# Mutating an antibody Fv against a Poribacteria guanylate kinase

The starting design is an antibody Fv set against guanylate kinase from a Poribacteria bacterium. Every structure and binding outcome here is computed, and none is measured.

Target: MLLVVSGPSGAGKTEAVRELCARRTIRRSVSATTRRPRAGEQDGVDYHFLESDEFMRRVDAGEFAEWANYRSHCYGTLRSTVDRAGEQGGDIVLEIDVQGGAQVRARYPEALLVFILPPDMPTLRRRLEFRDTETADVRERRLQAAASEIQRGSMYDYAIVNHEGKLSDTVDMIEAVIEADRRRLSTRRAISLSGHHAGYIPSDTQEHTG

Starting design: VH: EVQLEQSGAELMKPGASVKISCKATGYILKYYFTEWIKQRPGHSLEWIGEIFLLMDNTYYNEKVKGKVTFTADASSNTAYMQLSSLTSEDSAVYYCARDDNGPDYWGQGTTLTVSS VL: DIELTQSPATLSVTPGDSVSLSCRASQSVEDELHWYQQKSHESPRLLIKYASTLESGIPSRFSGSGSGTDFTLSINSVETEDFGVYFCQQTGDDTDTFGGGTKLDIK

Predicted starting complex, target first:
Amino acid sequence: MLLVVSGPSGAGKTEAVRELCARRTIRRSVSATTRRPRAGEQDGVDYHFLESDEFMRRVDAGEFAEWANYRSHCYGTLRSTVDRAGEQGGDIVLEIDVQGGAQVRARYPEALLVFILPPDMPTLRRRLEFRDTETADVRERRLQAAASEIQRGSMYDYAIVNHEGKLSDTVDMIEAVIEADRRRLSTRRAISLSGHHAGYIPSDTQEHTG
Amino acid sequence: EVQLEQSGAELMKPGASVKISCKATGYILKYYFTEWIKQRPGHSLEWIGEIFLLMDNTYYNEKVKGKVTFTADASSNTAYMQLSSLTSEDSAVYYCARDDNGPDYWGQGTTLTVSS
Amino acid sequence: DIELTQSPATLSVTPGDSVSLSCRASQSVEDELHWYQQKSHESPRLLIKYASTLESGIPSRFSGSGSGTDFTLSINSVETEDFGVYFCQQTGDDTDTFGGGTKLDIK
Repeated sequence: MLLVVSGPSGAGKTEAVRELCARRTIRRSVSATTRRPRAGEQDGVDYHFLESDEFMRRVDAGEFAEWANYRSHCYGTLRSTVDRAGEQGGDIVLEIDVQGGAQVRARYPEALLVFILPPDMPTLRRRLEFRDTETADVRERRLQAAASEIQRGSMYDYAIVNHEGKLSDTVDMIEAVIEADRRRLSTRRAISLSGHHAGYIPSDTQEHTG
Repeated sequence: EVQLEQSGAELMKPGASVKISCKATGYILKYYFTEWIKQRPGHSLEWIGEIFLLMDNTYYNEKVKGKVTFTADASSNTAYMQLSSLTSEDSAVYYCARDDNGPDYWGQGTTLTVSS
Repeated sequence: DIELTQSPATLSVTPGDSVSLSCRASQSVEDELHWYQQKSHESPRLLIKYASTLESGIPSRFSGSGSGTDFTLSINSVETEDFGVYFCQQTGDDTDTFGGGTKLDIK
């Protein structure tokens, strides 16, 4: 099973994925990137670190399941990583943004796409305000980016609200969605290829469920 | 050889708009971020923002929101920056640069003078 | 935005002297700090990236050190072509910022 988990910065998606992987035998994908390794990062462990030319060669060769850019760098998931996990009968989770989610939707129609939401924008603002020595300008810009990403998350299969102090409940809901989806796989896979069922969120659920 | 060639100096009146070009040779522009940097006389460098053409992504410094627009043309291998509603504070040298883990190749700069 | 404070603003030296230029960030940028040289009427030139990595083609008399908030550019045995302005830049935030510069003058 290919699971995609996305959500705005500060929604708690990284913590949710870490806890999910601690509870279950799910591989966490090692992404490729064009940025340099930071001190203590290892190639093949933290990222597959690629030169810009090599990254783009692989993009042109169709070797990525998804890829996107973020501020001066490219990031992506190699198809070989996803395909190898599937060949071994294993599960893999991709923690990626909505641009990557859209690509996975197109290339892996059987993928399960889950979007993690904050309870509301005031709660997200408070979480961002407790970051280190960041200025008010940085926090406001991050909040605006988060709002934009939430709007784009409407194409996902499920949305799960991560309430403050309720990480365990959030992960319980992710597990429930995984089990429900496995029991309904034949119906969803038979229907979803035309995009007529882009997510299970009706068109009037674009407002955030705080 | 990697080179960035910018359009020539501009003398403009307040309230006008201007478009500065940055033509890349020696690499495929759409595969790299193109940075835009401002430098007023006697001042430091100021990051304006960047564009990644292949994904049609742009990132702007909040200080220039609504003043600056980035575009690029893959067929001519050229990036553009348009400044609108010009004021004397826009008088500066404007640089484009290729980003490959830092701006490694810079254009020669385009001097913009806004004079009433 | 992350503020970068460079010191001193101006440094007058004789060729052959060794110098250190300081850049201090208002919050941690880890190792995402870069150094540039700009001579009069020229584009900036990348010298050091990621605090300590010397860019290809830059003389070995240049070196960088530091992490977090405190960074240093060192020039061992300054040469006459080294005079100009030196800027630091951080890329550890969504908005890049530059320091105010240190002018290296001949004494």

Binder residues carry H: or L: for the heavy or light chain and are numbered sequentially along each, not by an antibody scheme. Unprefixed residues belong to the target.

The Fv sits over the R71–S72 loop and its flanking strands. H:E50 and L:D96 form salt bridges with R71, while H:F33 and CDR-H2 cover the strands around W67, N69 and C74. CDR-H1 meets the helix running through S52 and D60. CDR-H3 and the light chain reach a loop bearing R35, R36 and R38.

Each mutant is built on and compared with the template, the best design so far.

## H:E50S

H:E50 in CDR-H2 pairs with R71 and hydrogen-bonds to the side chain and backbone of S72. Relative to the template, predicted binding deteriorates. Serine makes no lasting contact, and H:W47 and H:Y59 also slip off R71. It is probably too short to reach the loop, and it cannot balance the arginine's charge.

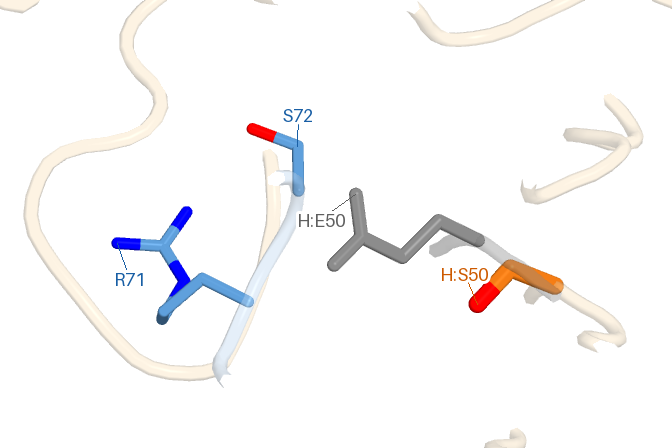
H:E50S beside R71 and S72, with the old side chain gray, the new one orange and target residues blue. The close-ups each come from a single predicted structure, whose polar contacts are dashed; some don't hold up in repeat predictions, and the text doesn't count them.

## H:Y31L, H:Y32H and L:Y50L

In CDR-H1, H:Y31 rests on M56 and hydrogen-bonds to D60, while H:Y32 rests on S52 and bonds to D53. L:Y50 in CDR-L2 lies against R36. Carrying these mutations, the binder is expected to attach far less firmly. No reliable pose emerges, so the loss cannot be traced to any one tyrosine.

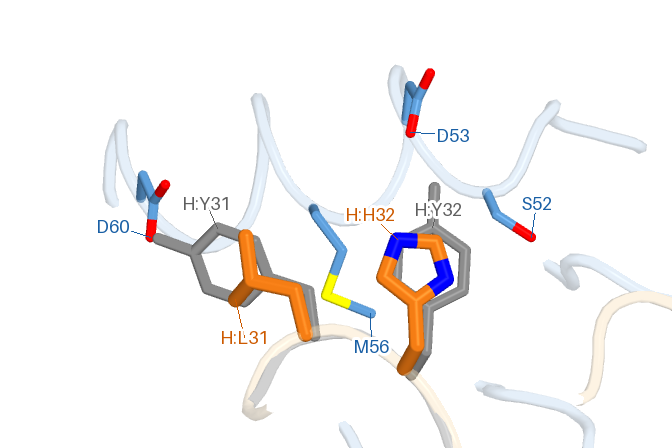
H:Y31L and H:Y32H with S52, D53, M56 and D60.

## H:Y32Q, H:Y59K and H:N101S

H:Y32 meets the helix, H:Y59 in CDR-H2 touches N69 and R71, and H:N101 in CDR-H3 bonds to the backbone of T34 and R36. As a result of these mutations, much predicted affinity is lost. The binder's placement becomes too uncertain to read contacts from. Three separate patches change at once, leaving the cause open.

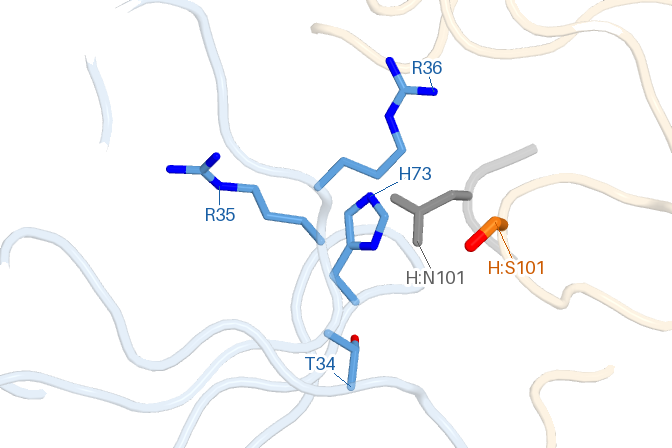
H:N101S with T34, R35, R36 and H73.

## L:D93Q

L:D93 in CDR-L3 only grazes R71. Swapping in glutamine leaves an about equally good binder in the model. L:Q93 bonds to R71 through its backbone, which needs no particular side chain, so the acid seems dispensable. The template stays.

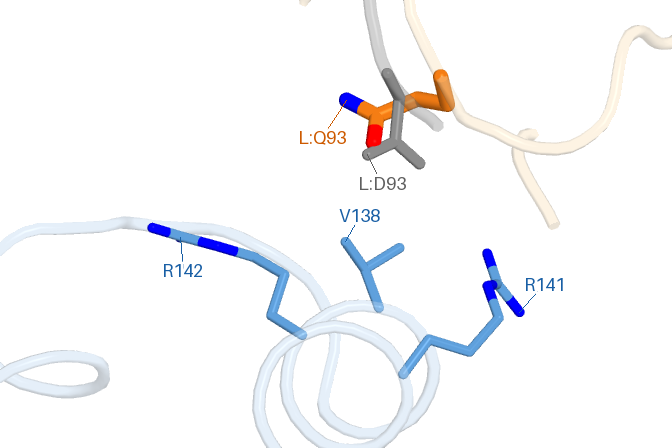
L:D93Q with V138, R141 and R142.

## L:Y50W, L:T53W and L:D94S

L:Y50 and L:T53 in CDR-L2 lie against R36, the threonine also hydrogen-bonding to it. L:D94 in CDR-L3 bonds to Y70 and, through its backbone, to R71. In predicted binding, this mutant is inferior to the template.

Both tryptophans contact R36, and L:W50 also reaches R35 and H73. However, the side-chain bonds to R36 and Y70 vanish, and H:E50 loses the S72 backbone. The added bulk may disturb the fit, though no mutation is isolated.

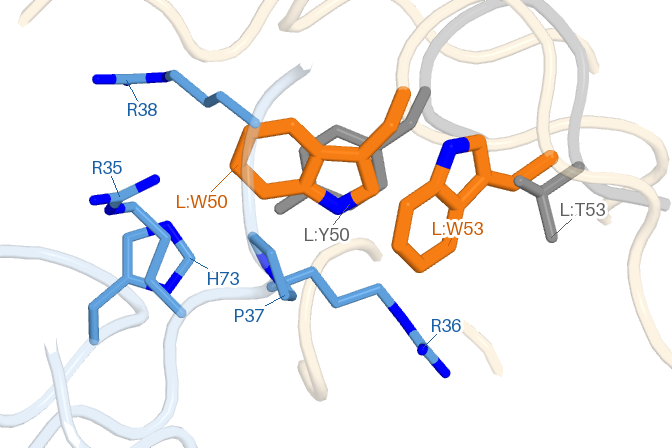
L:Y50W and L:T53W with R35, R36, P37, R38 and H73.

## H:Y59S

H:Y59 hydrogen-bonds to N69 and leans on R71. Relative to the template, computed binding persists essentially unchanged. Serine makes no stable contact, and H:W47 leaves R71, while L:Q27 picks up T135 and V138. Either the tyrosine contributes little or the new contacts compensate. The mutation is not kept.

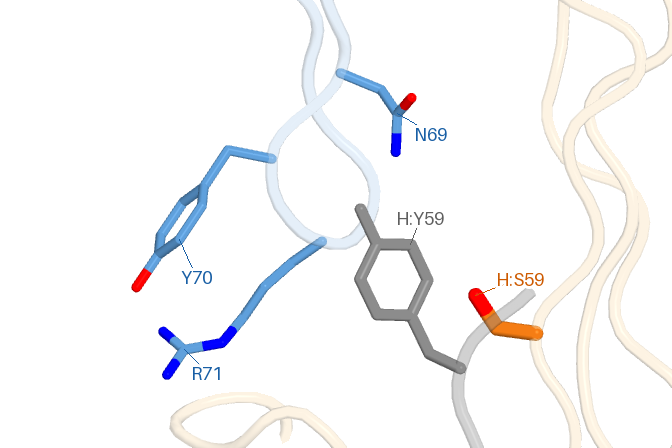
H:Y59S with N69, Y70 and R71.

## L:D94Q

L:D94 bonds to Y70 and uses its backbone to hold R71. Carrying glutamine here, the binder is predicted to attach with about equal firmness. The Y70 bond goes, but the backbone bond remains and L:D93 adds its own to R71. This stretch of CDR-L3 appears to work mainly through its main chain. The template stays.

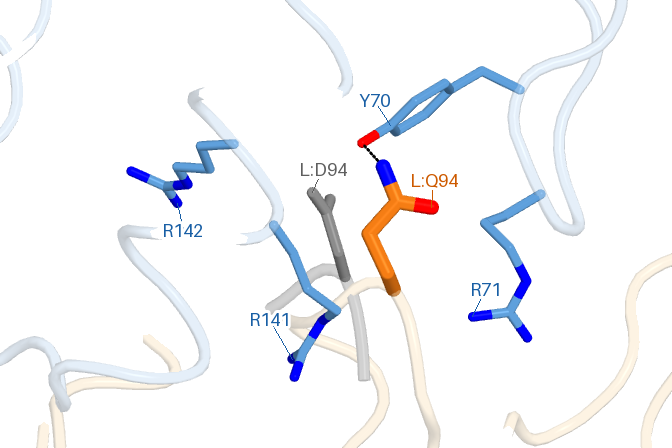
L:D94Q with Y70, R71, R141 and R142.

## L:D93E

L:D93 lies at the fringe of R71. As a result of lengthening it to glutamate, predicted affinity is neither clearly gained nor lost. The longer acid still only brushes R71, so the extra reach seems to buy nothing. Aspartate stays.

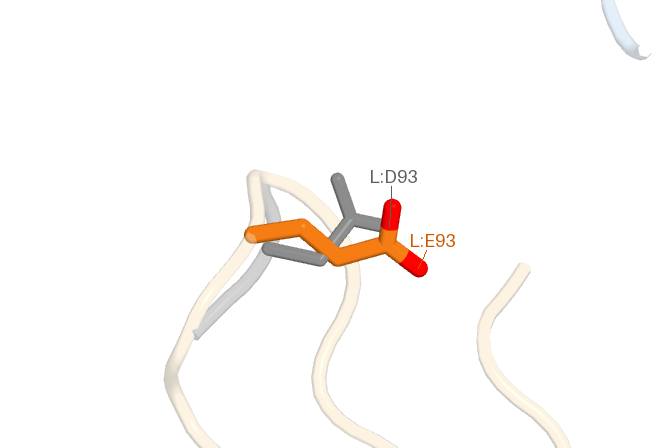
L:D93E, with the old binder laid onto the new pose and no target residue near enough to draw.

## H:M55K

H:M55 in CDR-H2 lies across W67 and N69. Swapping in lysine yields a stronger predicted binder. H:K55 preserves that packing and adds a hydrogen bond to the W67 backbone, while the bonds from H:Y59 to N69 and H:D99 to S72 fade. Lysine may simply fit this strand better, as the contacts do not establish the new bond as the cause. This mutant becomes the template.

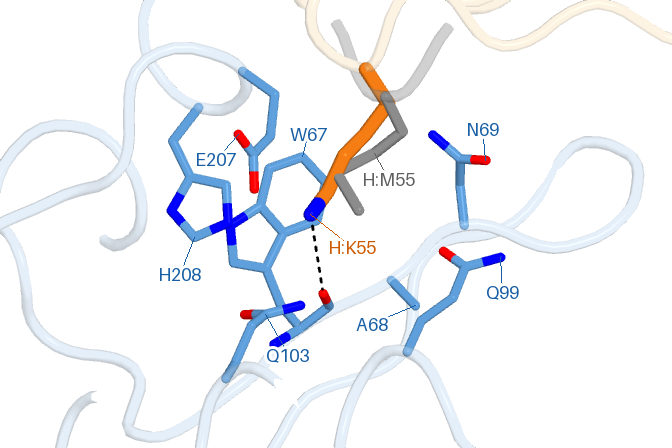
H:M55K with W67, A68, N69, Q99 and Q103.

## H:D100E, L:Y50K and L:D93S

H:D100 in CDR-H3 bonds to S52 near the like-charged E51. L:Y50 lies against R36, and L:D93 skims R71. In terms of binding, these mutations presumably make the design inferior to the template.

H:E100 and L:S93 behave like their predecessors. L:K50 still touches R36, but L:T53 loses its bond there and L:K49 now sits close to that arginine. Crowded positive charge is a plausible, unisolated cause.

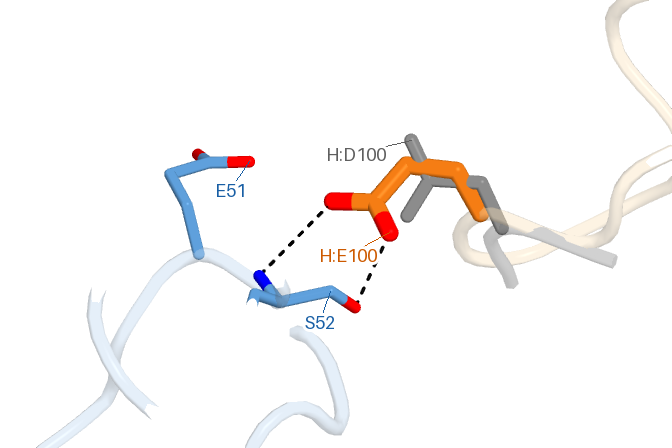
H:D100E with E51 and S52.

## H:E50Q, H:K55Y and L:D94V

H:E50 holds R71 and S72, H:K55 engages W67 and N69, and L:D94 bonds to Y70 and R71. Relative to the template, modelled binding deteriorates.

H:Q50 hydrogen-bonds to R71 and S72 but cannot form the salt bridge. H:Y55 retains only packing on W67, and L:V94 keeps the backbone bond to R71 while losing Y70. The missing charge would fit the H:E50S result, though the other mutations may share responsibility.

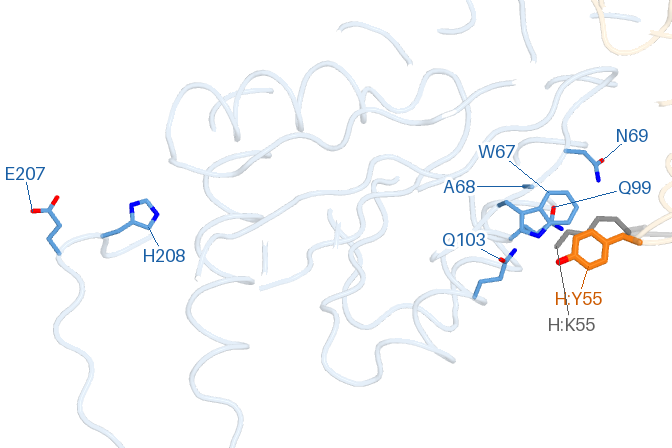
H:K55Y with W67, A68, N69, Q99 and Q103.

## H:D99N

In this template, H:D99 in CDR-H3 hardly reaches S72. Carrying asparagine, the binder is expected to attach about as firmly. H:N99 hydrogen-bonds to S72 without evident benefit, suggesting that neither this bond nor the charge is decisive. The template stays.

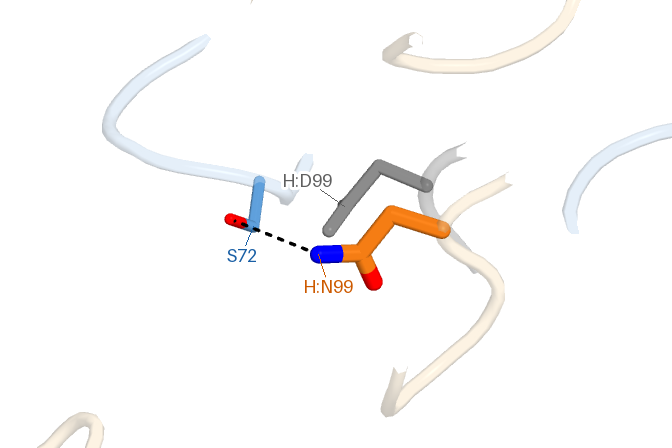
H:D99N with S72.

## H:K55L

H:K55 lies on W67 and N69 and bonds to the W67 backbone. As a result of the change to leucine, computed affinity is neither gained nor lost to any clear degree. Leucine gives up the bond but covers W67, A68 and N69. Close packing can apparently serve as well as the amine, though the contacts do not explain why methionine does less well. Lysine stays.

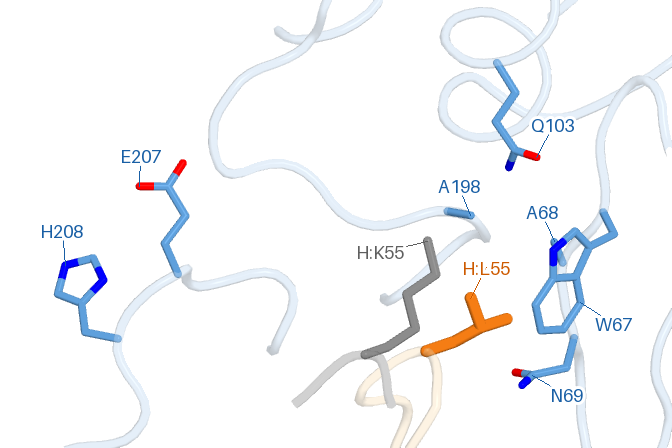
H:K55L with W67, A68, N69 and Q103.

## H:Y31F, H:Y32F and H:K55Y

H:Y31 touches D53 and M56 and bonds to D60, H:Y32 rests on S52, and H:K55 lies along the W67 strand. Swapping in these aromatics leaves a much weaker predicted binder. No dependable pose is found. Removing hydroxyls beside an acidic helix may hurt, as may a bulky ring at H:55, but the effects cannot be separated.

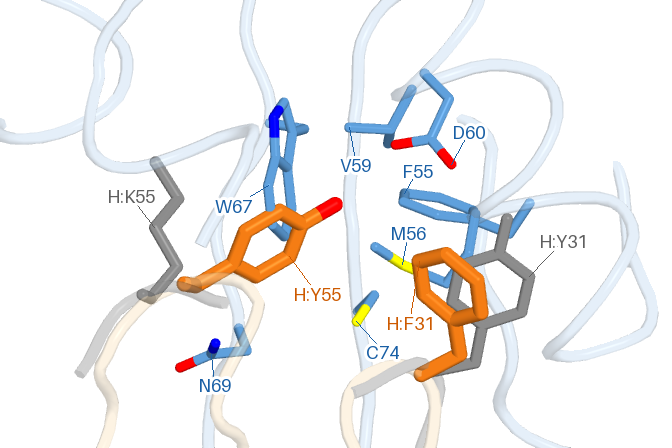
H:Y31F and H:K55Y laid onto the earlier design's pose, with F55, M56, V59, D60, W67, N69 and C74.

## H:Y31K, H:P103F and L:D93S

H:Y31 spans D53, M56 and D60. H:P103 in CDR-H3 has no persistent target contact, and L:D93 grazes R71. In predicted binding, this mutant is superior to the template.

H:K31 stays against M56 and forms a salt bridge with D60. H:F103 makes no lasting contact, and L:S93 remains marginal. Elsewhere, H:F33 gains C74 and H:D100 moves away from E51. The salt bridge is an attractive explanation, but an indirect effect of the other mutations is possible. All three are carried forward.

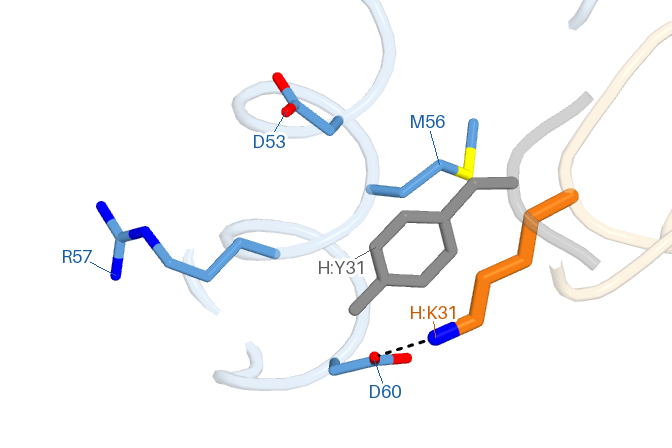
H:Y31K with D53, M56, R57 and D60.

## H:N57S

H:N57 in CDR-H2 both presses against N69 and hydrogen-bonds to it. Relative to the template, predicted binding improves. Serine keeps the bond and sheds the packing, so a smaller polar group may reach N69 with less crowding. This mutant becomes the template.

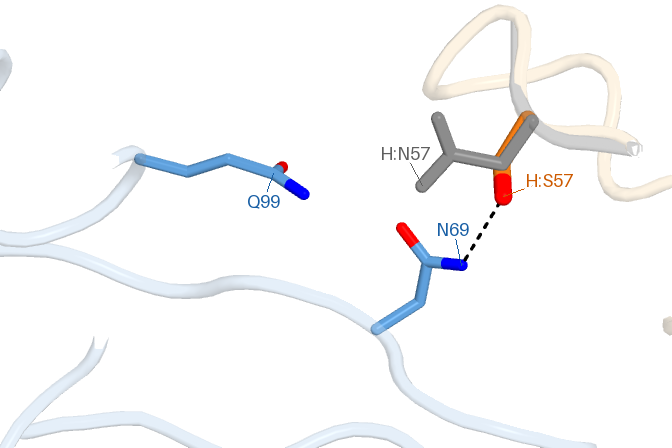
H:N57S with N69 and Q99.

## H:E50A

H:E50 still pairs with R71 and bonds to S72. Carrying alanine, the binder is expected to attach less firmly. Alanine scarcely reaches R71, and H:E35 also loses its bond to S72. New contacts from H:F33 and H:Y59 to R71 apparently cannot replace the carboxylate. Glutamate stays.

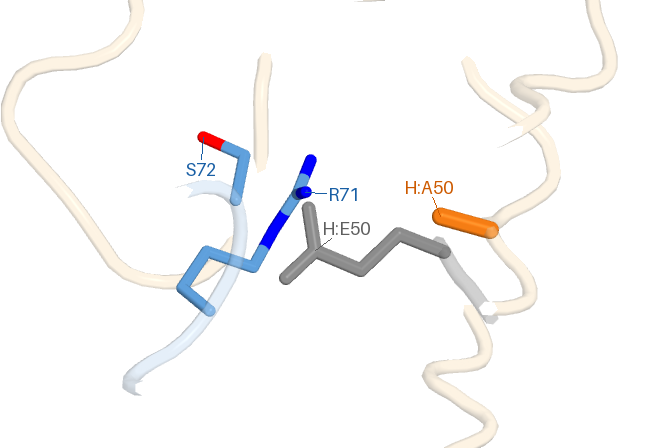
H:E50A with R71 and S72.

## The final design

The best design carries H:Y31K, H:M55K, H:N57S, H:P103F and L:D93S. It is predicted to bind far better than the start, with a confidently modelled interface.

Final design: VH: EVQLEQSGAELMKPGASVKISCKATGYILKKYFTEWIKQRPGHSLEWIGEIFLLKDSTYYNEKVKGKVTFTADASSNTAYMQLSSLTSEDSAVYYCARDDNGFDYWGQGTTLTVSS VL: DIELTQSPATLSVTPGDSVSLSCRASQSVEDELHWYQQKSHESPRLLIKYASTLESGIPSRFSGSGSGTDFTLSINSVETEDFGVYFCQQTGSDTDTFGGGTKLDIK

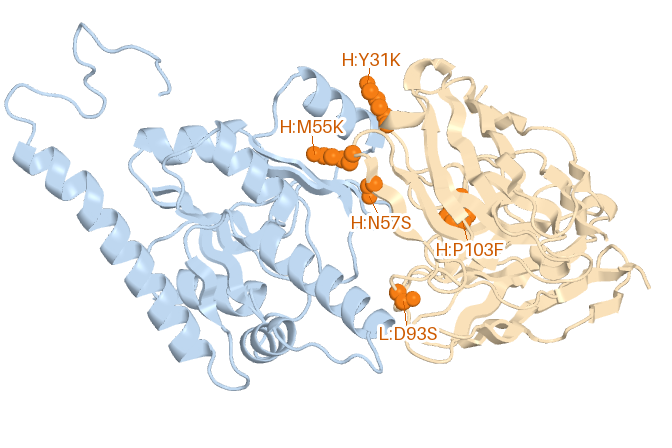
The final complex, with the target pale blue, the binder pale orange and side chains that differ from the start as orange spheres.

## What this target wants

The predictions favor a glutamate at H:50 to hold R71 and S72, since shortening it to serine or alanine costs binding. L:D96 also pairs with R71, and L:E30 and L:E32 with R38, although these acids are untested.

On the strands, the favored design keeps the untested aromatics H:F33 and H:F52, with lysine or leucine at H:55 and a small hydrogen-bonding serine at H:57. Toward the helix, it offers H:K31 to D60, a mutation seen only in combination. H:59, H:99, L:93 and L:94 tolerate the single substitutions tried, without gain.

The predictions argue against removing the charge at H:50. More tentatively, because the evidence comes from combined mutations, they disfavor replacing H:Y32, putting tyrosine at H:55, and bringing extra bulk or positive charge up to R36.